The target is a VOC domain-containing protein from Chloroflexota, possibly a single domain of it.

Target sequence: MPVLGISYVAVWSKNLAANRHVFANVLELPISYEDENIVVFETDGAQLVLQRATGADEHLDGTIQFGFHVTELEEVTRALIEAGQTIELDREELGMKQRVTVLRLSSGQSVEFIGE

Starting nanobody, numbered sequentially like the target: QVQLVESGGGLVQPGGRLRLSCAASGFEFPILLAQWYRQSPGTERELVAAILPSFGRKDYGDSVKGRFTISRDNAKTTVYLEMNSLKPEDTATYYCSAHDKKGKYWGRGTQVTVSS

The predicted pose of the binder on its target:
Amino acid sequence: MPVLGISYVAVWSKNLAANRHVFANVLELPISYEDENIVVFETDGAQLVLQRATGADEHLDGTIQFGFHVTELEEVTRALIEAGQTIELDREELGMKQRVTVLRLSSGQSVEFIGE
Amino acid sequence: QVQLVESGGGLVQPGGRLRLSCAASGFEFPILLAQWYRQSPGTERELVAAILPSFGRKDYGDSVKGRFTISRDNAKTTVYLEMNSLKPEDTATYYCSAHDKKGKYWGRGTQVTVSS
């Protein structure tokens, strides 16, 4: 099985500003990108992402999403399919030879796998 | 019922800029991936840019990296492609695509022509 590391954890909230205060001001995590809908913090080994749950994404409020970086996306995706898992995106192109597979856990959470 | 409608194409001189818009409507499920593709006559469609809404990851094709930017509006219903420093080789029909758990959907395309 390819080496897997968590690449990001995303926290969805209608209250982005309040969550931003906690991580940016109280915990002093460095921001690598920010706009009205997203704040990306760098941590050791993974990004912490705060997402505004508004408009089309309002239903995501209070949820957490995460993803993995993988070295062998073909092997990971085939293993998931052979195990009978629900695949919502199947090796879709991102660019720069990167692709994404999205797994839907039976509990309802999405997990992303990104790699070559 | 799902619709993706591109706009903003046109004729522009080399070195110019354009902003393409892709209005999304009728999606029953969250958009998991949105992409811009382009196609010139006699060629296959080429991935230009991708955005993963889950954490805002943006990826670009090699030929446009540094010149093009993909983004979404605050309502999360429109995907944009900002195109700067346009070159004659950027001439193509540009297509928006979006993927939910049910499948991948395509717009009808908008023409971009970079010429004097």

All structures and outcomes here reflect a computed view of the interface rather than laboratory measurements.

With lysine in place of Ser54 and leucine in place of Phe55, both in CDR2, the nanobody is predicted to be a weaker binder. Lys54 lies against the target's Trp12 and Gln65 but lacks the serine's hydrogen bonds to Tyr8 and Glu112. Leu55 keeps the phenylalanine's contact with target Tyr8 while losing Val49 and Ile114. Either loss could matter, and the starting design remains the baseline.

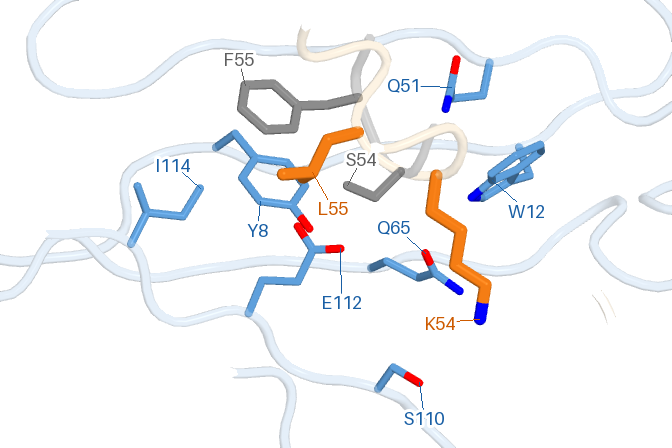
Lys54 and Leu55 near target Tyr8, Trp12 and Glu112, with old side chains gray, new ones orange and target residues blue. Only one of the repeated predictions is pictured each time, with dashes for its possible hydrogen bonds; the text follows the consensus of the predictions, so the two can differ.

The modelled interface with glycine in place of Leu33 and proline in place of Gly56 is much less stable. No reliable pose emerges. Glycine removes the CDR1 side chain that rests on target Leu89 and Glu92, while proline may restrict a CDR2 backbone that was free to bend.

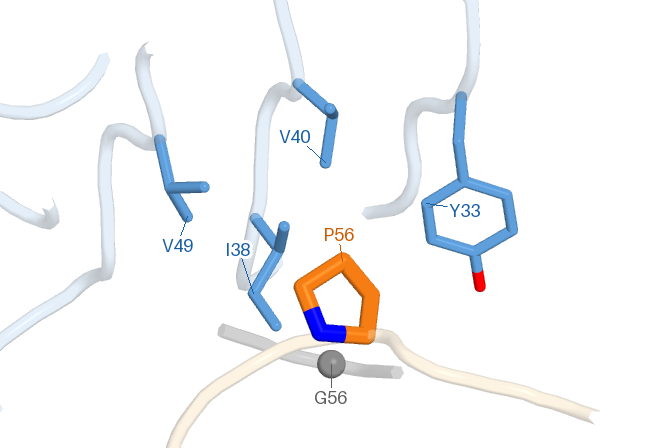
Pro56 near target Tyr33, Ile38 and Val40.

Following the introduction of tyrosine in place of Leu32 and histidine in place of Leu52, predicted binding is greatly reduced. The mutant cannot be placed with confidence. In the baseline, Leu32 meets target Glu88 and Leu89, and Leu52 meets Val100 and Ile114; rigid, more polar rings may fit these surfaces poorly.

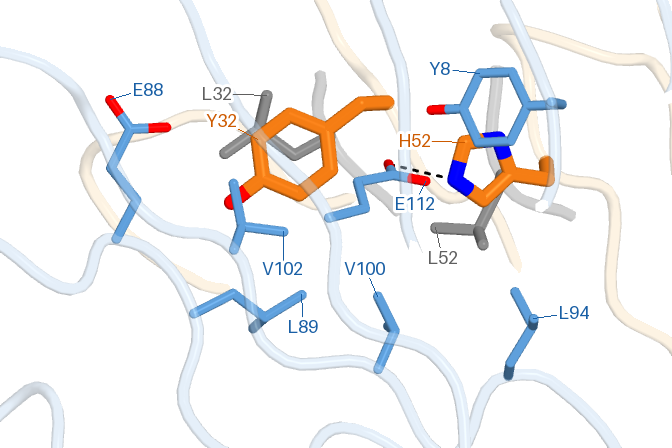
Tyr32 and His52 with target Glu88, Leu89 and Val100.

A mutant with tyrosine in place of Leu33, leucine in place of Pro53 and isoleucine in place of Asp59 is expected to bind far worse than the baseline. Its pose is uncertain, so the cause is unresolved. The original residues lie against target Leu89 and Glu92, hydrogen-bond through the backbone to Gln51, and touch Leu94, respectively.

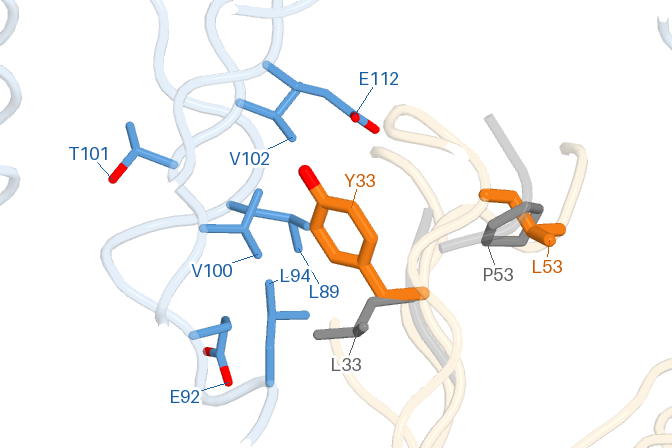
Tyr33 and Leu53 of the binder, superposed on the baseline pose near target Leu89, Glu92 and Val100.

Proline in place of Leu52 with lysine in place of Phe55 is computed to be strongly unfavorable. No convincing complex forms. Both original side chains cover hydrophobic target residues, including Ile114; proline may distort the loop, and lysine may bring a charge onto that surface.

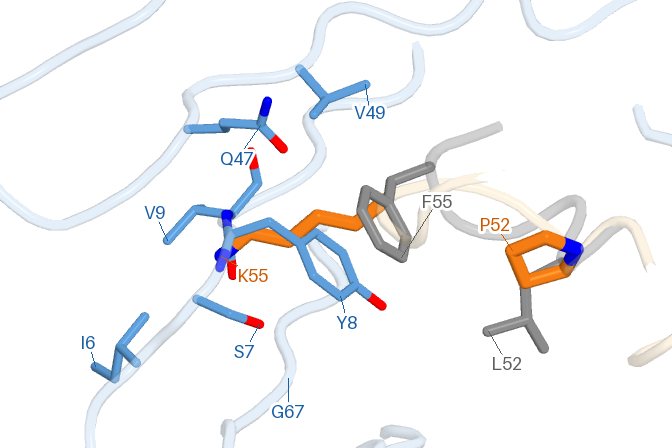
Pro52 and Lys55 superposed on the baseline pose near target Tyr8 and Val49.

Given isoleucine in place of Phe55, tyrosine in place of Arg57 and arginine in place of Lys101, the nanobody is predicted to bind about as well as the baseline. Ile55 retains only target Tyr8, and Tyr57 contacts Leu94 where the arginine contacted Ile114. In CDR3, Arg101 gains a salt bridge to target Glu88 but approaches the target's like-charged Arg104. Gains and losses may cancel, and the baseline stands.

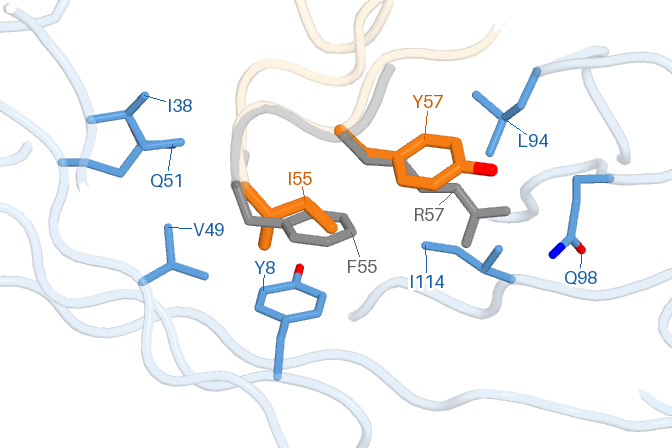
Ile55 and Tyr57 with target Tyr8, Leu94 and Ile114.

With asparagine in place of both Gly56 and His99, the modelled interface is plausibly more stable. Asn56, like the glycine, only grazes target Ile38 and Gln51. Asn99 in CDR3 reproduces the histidine's packing on target Leu89 and Glu92 and its hydrogen bond to Glu92. Nearby, binder Phe55 gains Val40 and takes over a backbone bond to Gln51 from Ser54. These modest shifts do not clearly explain the gain. This mutant becomes the baseline.

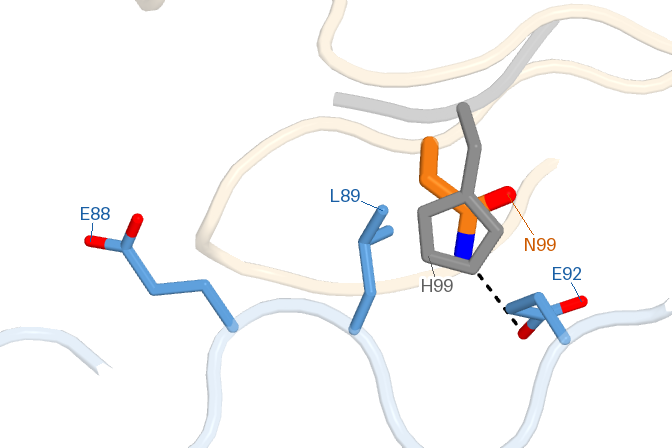
Asn99 with target Glu88, Leu89 and Glu92.

After isoleucine is put in place of Pro30 and arginine in place of Lys104, predicted binding falls sharply. Ile30 in CDR1 largely loses the proline's contact with target His59. Arg104 in CDR3 keeps the salt bridge to target Glu92 but no longer packs against it. Binder Pro53 and Ser54 also lose hydrogen bonds to Gln51 and Glu112, suggesting a disturbance that extends into CDR2.

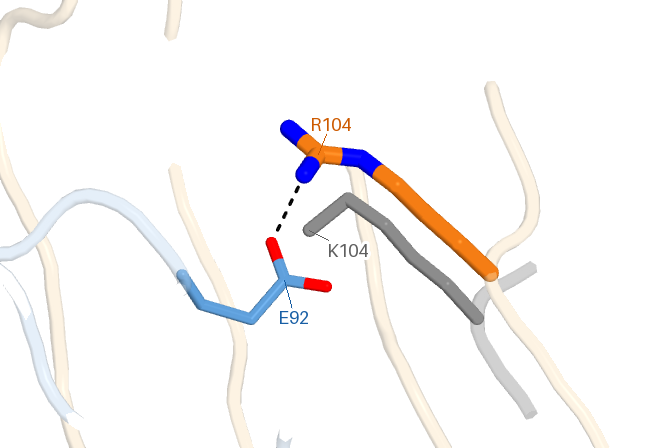
The binder's Arg104 beside target Glu92.

Relative to the baseline, valine in place of Ser54 with asparagine in place of Phe55 is expected to bind better. Val54 trades the serine's side-chain hydrogen bonds for packing on target Tyr8 and Gln65, plus a backbone bond to Gln51. Asn55 rests on Tyr8, giving up the phenylalanine's contacts with Val40, Gln47 and Val49, and binder Asn56 now reaches target Tyr33. Compact side chains may seat this loop better, although neither mutation is tested alone. Both enter the baseline.

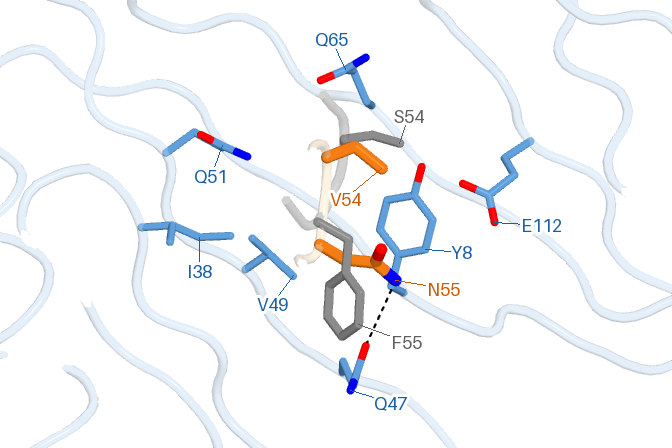
Val54 and Asn55 with target Tyr8, Gln51 and Gln65.

Methionine in place of Gln35 with histidine in place of Ala50 is highly unfavorable in the prediction. No dependable pose is found. Methionine cannot donate the hydrogen bond that Gln35 makes to the backbone of target Glu93, and histidine may be too large for the space alanine occupies against Leu94.

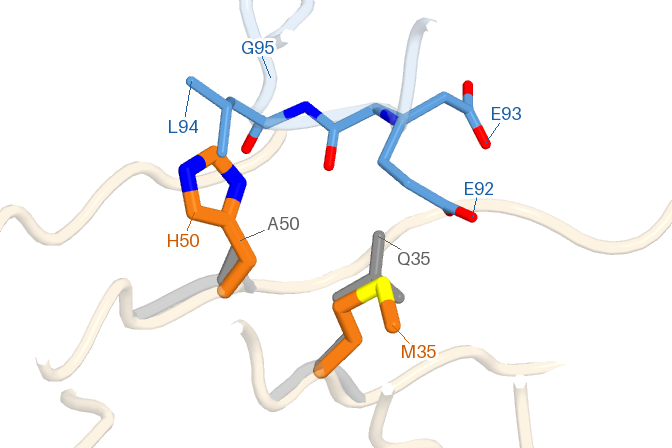
Met35 and His50 superposed on the baseline pose near target Glu93 and Leu94.

Put isoleucine in place of Leu32, arginine in place of Asn56 and glycine in place of Arg57, and the nanobody is predicted to be a much weaker binder. Its position on the target is undefined. The original residues contact target Leu89, Tyr33 and Ile114, respectively. Glycine removes the last of these side chains outright, but altered branching at 32 or added bulk at 56 could equally contribute.

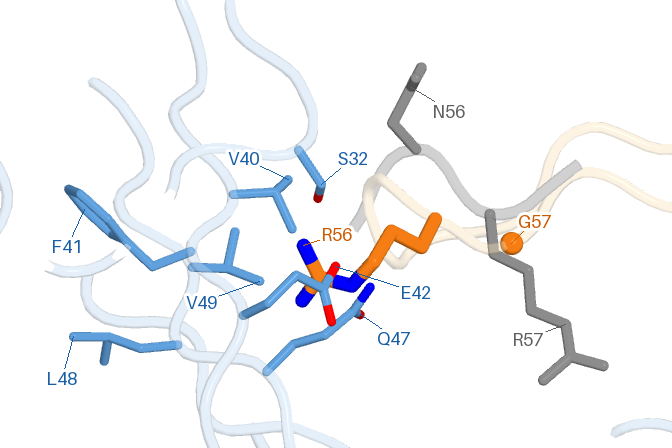
Arg56 and Gly57 superposed on the baseline pose near target Val40, Glu42 and Gln47.

The interface with methionine in place of Leu32, isoleucine in place of Asp59 and arginine in place of Asp100 is computed to be far less stable. The nanobody docks differently, with Met32 on target Ser7 and Ile114 instead of Leu89. Ile59 leaves target Leu94 and merely brushes Tyr33, while Arg100 skims Glu42 where the aspartate skimmed Glu88. The new contacts probably reflect the displacement more than any local preference.

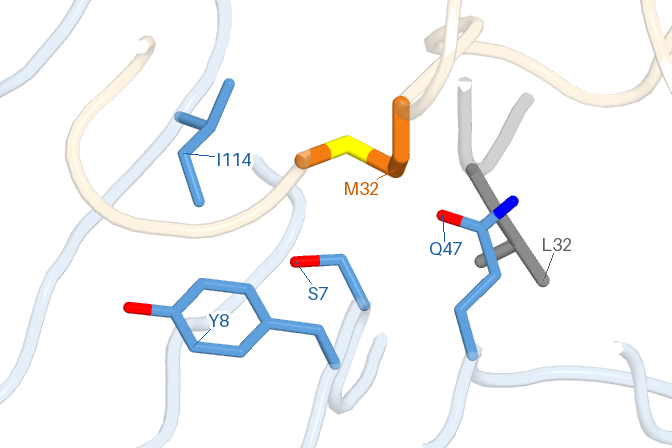
Met32 near target Ser7 and Ile114, with the baseline binder superposed on the mutant's pose.

With glycine in place of Val54, isoleucine in place of Asn55 and glycine in place of Asn56, predicted binding is greatly reduced. Ile55 adds target Gln65 and Glu112 to its Tyr8 contact, but Gly54 loses the valine's packing and Gly56 leaves Tyr33. Neither residue 53 nor 54 of the binder still bonds to Gln51. The glycines may leave the loop too flexible and too thinly packed.

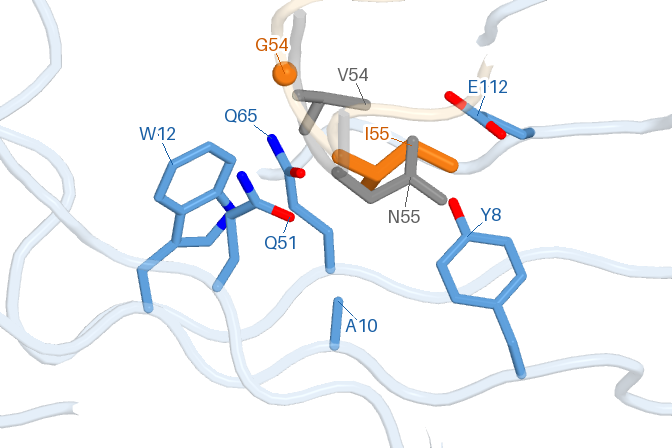
Gly54 and Ile55 near target Tyr8, Gln65 and Glu112, with the baseline binder superposed on the mutant's pose.

A mutant carrying serine in place of Val54, isoleucine in place of Asn55 and arginine in place of Lys101 is expected to bind worse than the baseline. Ser54 keeps the backbone bond to target Gln51 and bonds to Glu112, but loses the packing on Tyr8 and Gln65. Ile55 still touches Tyr8. Arg101 stays on target Glu88 and again nears Arg104, now without a salt bridge. Lost packing and charge repulsion are both plausible costs.

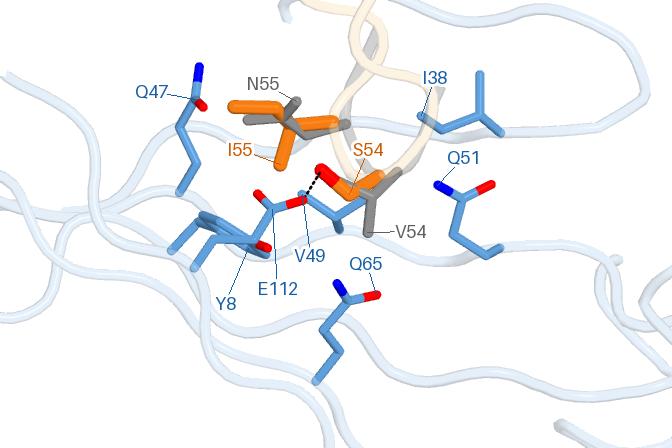
Ser54 and Ile55 with target Tyr8, Gln51 and Glu112.

Serine in place of Pro53 with alanine in place of Asn56 is predicted to be unfavorable. Ser53 preserves the backbone bond to target Gln51, though it lacks proline's rigidity. Ala56 loses the asparagine's contact with target Tyr33 and scarcely reaches Ile38 and Gln51. This fits a preference for asparagine at 56 without isolating it.

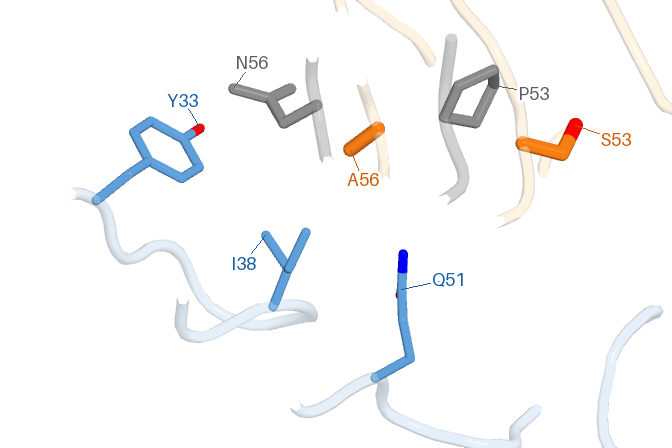
Ser53 and Ala56 with target Tyr33, Ile38 and Gln51.

With isoleucine in place of Leu52 and threonine in place of Lys104, the nanobody ends up a far weaker predicted binder. Ile52 keeps target Leu94 but exchanges Val100 for Glu112 and Ile114. Short, neutral Thr104 cannot maintain the salt bridge to target Glu92, and binder Tyr37 loses its hydrogen bond to Glu93. A looser hold on this acidic pair may contribute, as may the different shape of isoleucine.

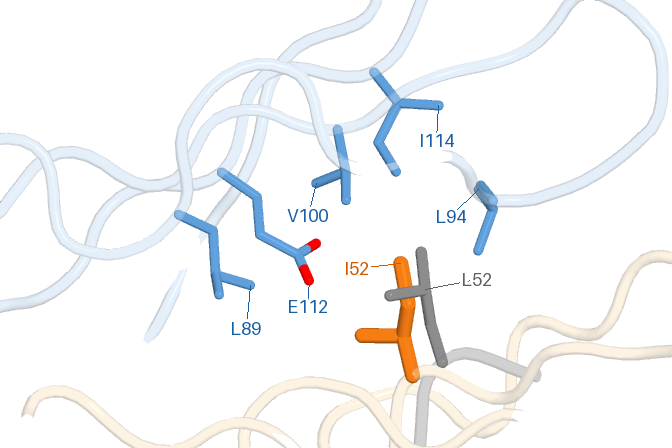
Ile52 with target Leu94, Val100, Glu112 and Ile114.

The modelled interface with aspartate in place of Pro30, serine in place of Ala50 and tyrosine in place of Arg57 is plausibly more stable. Asp30 hydrogen-bonds to target His59, where the proline had no persistent contact in this baseline. Ser50 stays against target Leu94 and adds a bond to its backbone. Tyr57 covers both Leu94 and Ile114, whereas arginine covered only Ile114. Together these appear to outweigh lost framework contacts with target Glu93 and Asn37, and the mutant becomes the baseline.

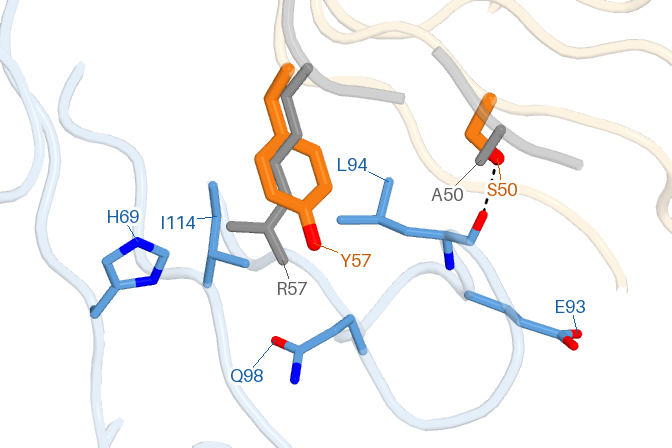
Ser50 and Tyr57 with target Glu93, Leu94 and Ile114.

Following the introduction of glutamine in place of Asp30, histidine in place of Leu52 and tryptophan in place of Asn55, predicted binding is severely reduced. No trustworthy pose results. The mutations put at risk the bond to target His59, the packing on Leu94, Val100 and Ile114, and the contact with Tyr8 and bond to Glu112 that Asn55 makes in this baseline. Histidine may again suit the hydrophobic patch poorly, and tryptophan may crowd the loop.

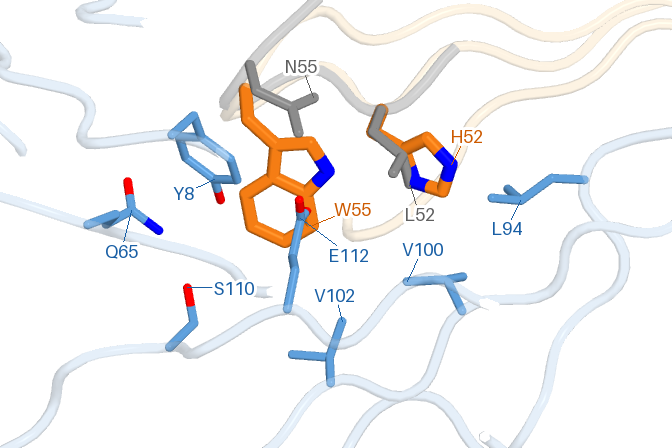
His52 and Trp55 superposed on the baseline pose near target Tyr8, Val100 and Glu112.

The best design overall carries Asp30, Ser50, Val54, Asn55, Asn56, Tyr57 and Asn99. It has a confidently modelled interface and is predicted to bind far better than the starting nanobody.

Final sequence: QVQLVESGGGLVQPGGRLRLSCAASGFEFDILLAQWYRQSPGTERELVASILPVNNYKDYGDSVKGRFTISRDNAKTTVYLEMNSLKPEDTATYYCSANDKKGKYWGRGTQVTVSS

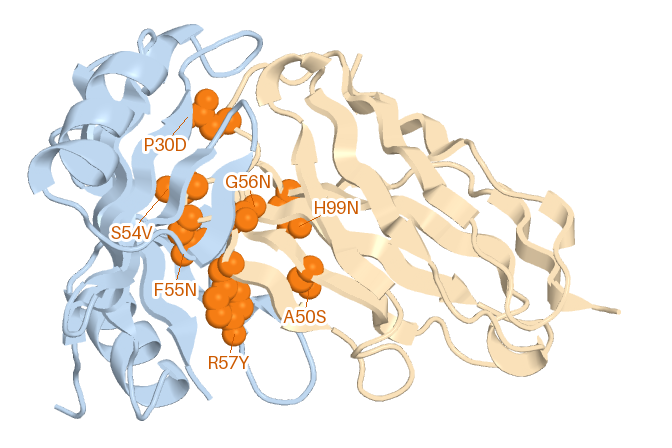
The final complex, with the target pale blue, the binder pale orange and the mutated side chains as orange spheres.

Because mutations were always combined, preferences at single positions remain inferences. The predictions favor nonpolar cover for the target's Leu89, Leu94, Val100 and Ile114, supplied by binder leucines at 32, 33 and 52 and a tyrosine at 57. They also favor a compact CDR2 tip: Pro53 and Val54 bond through their backbones to target Gln51, Val54 and Asn55 rest on Tyr8, Asn55 bonds to Glu112, and Asn56 contacts Ile38. Around these, binder Gln35 and Ser50 bond to the backbone of target Glu93 and Leu94, Asp30 bonds to His59, and Lys104 pairs with Glu92.

The changes to avoid, on these predictions, are replacement of the three leucines or Lys104, even by similar residues, a bulky side chain at binder position 50, and glycine or proline substitutions in CDR2. Every mutant containing one of these is computed to bind far worse than its baseline.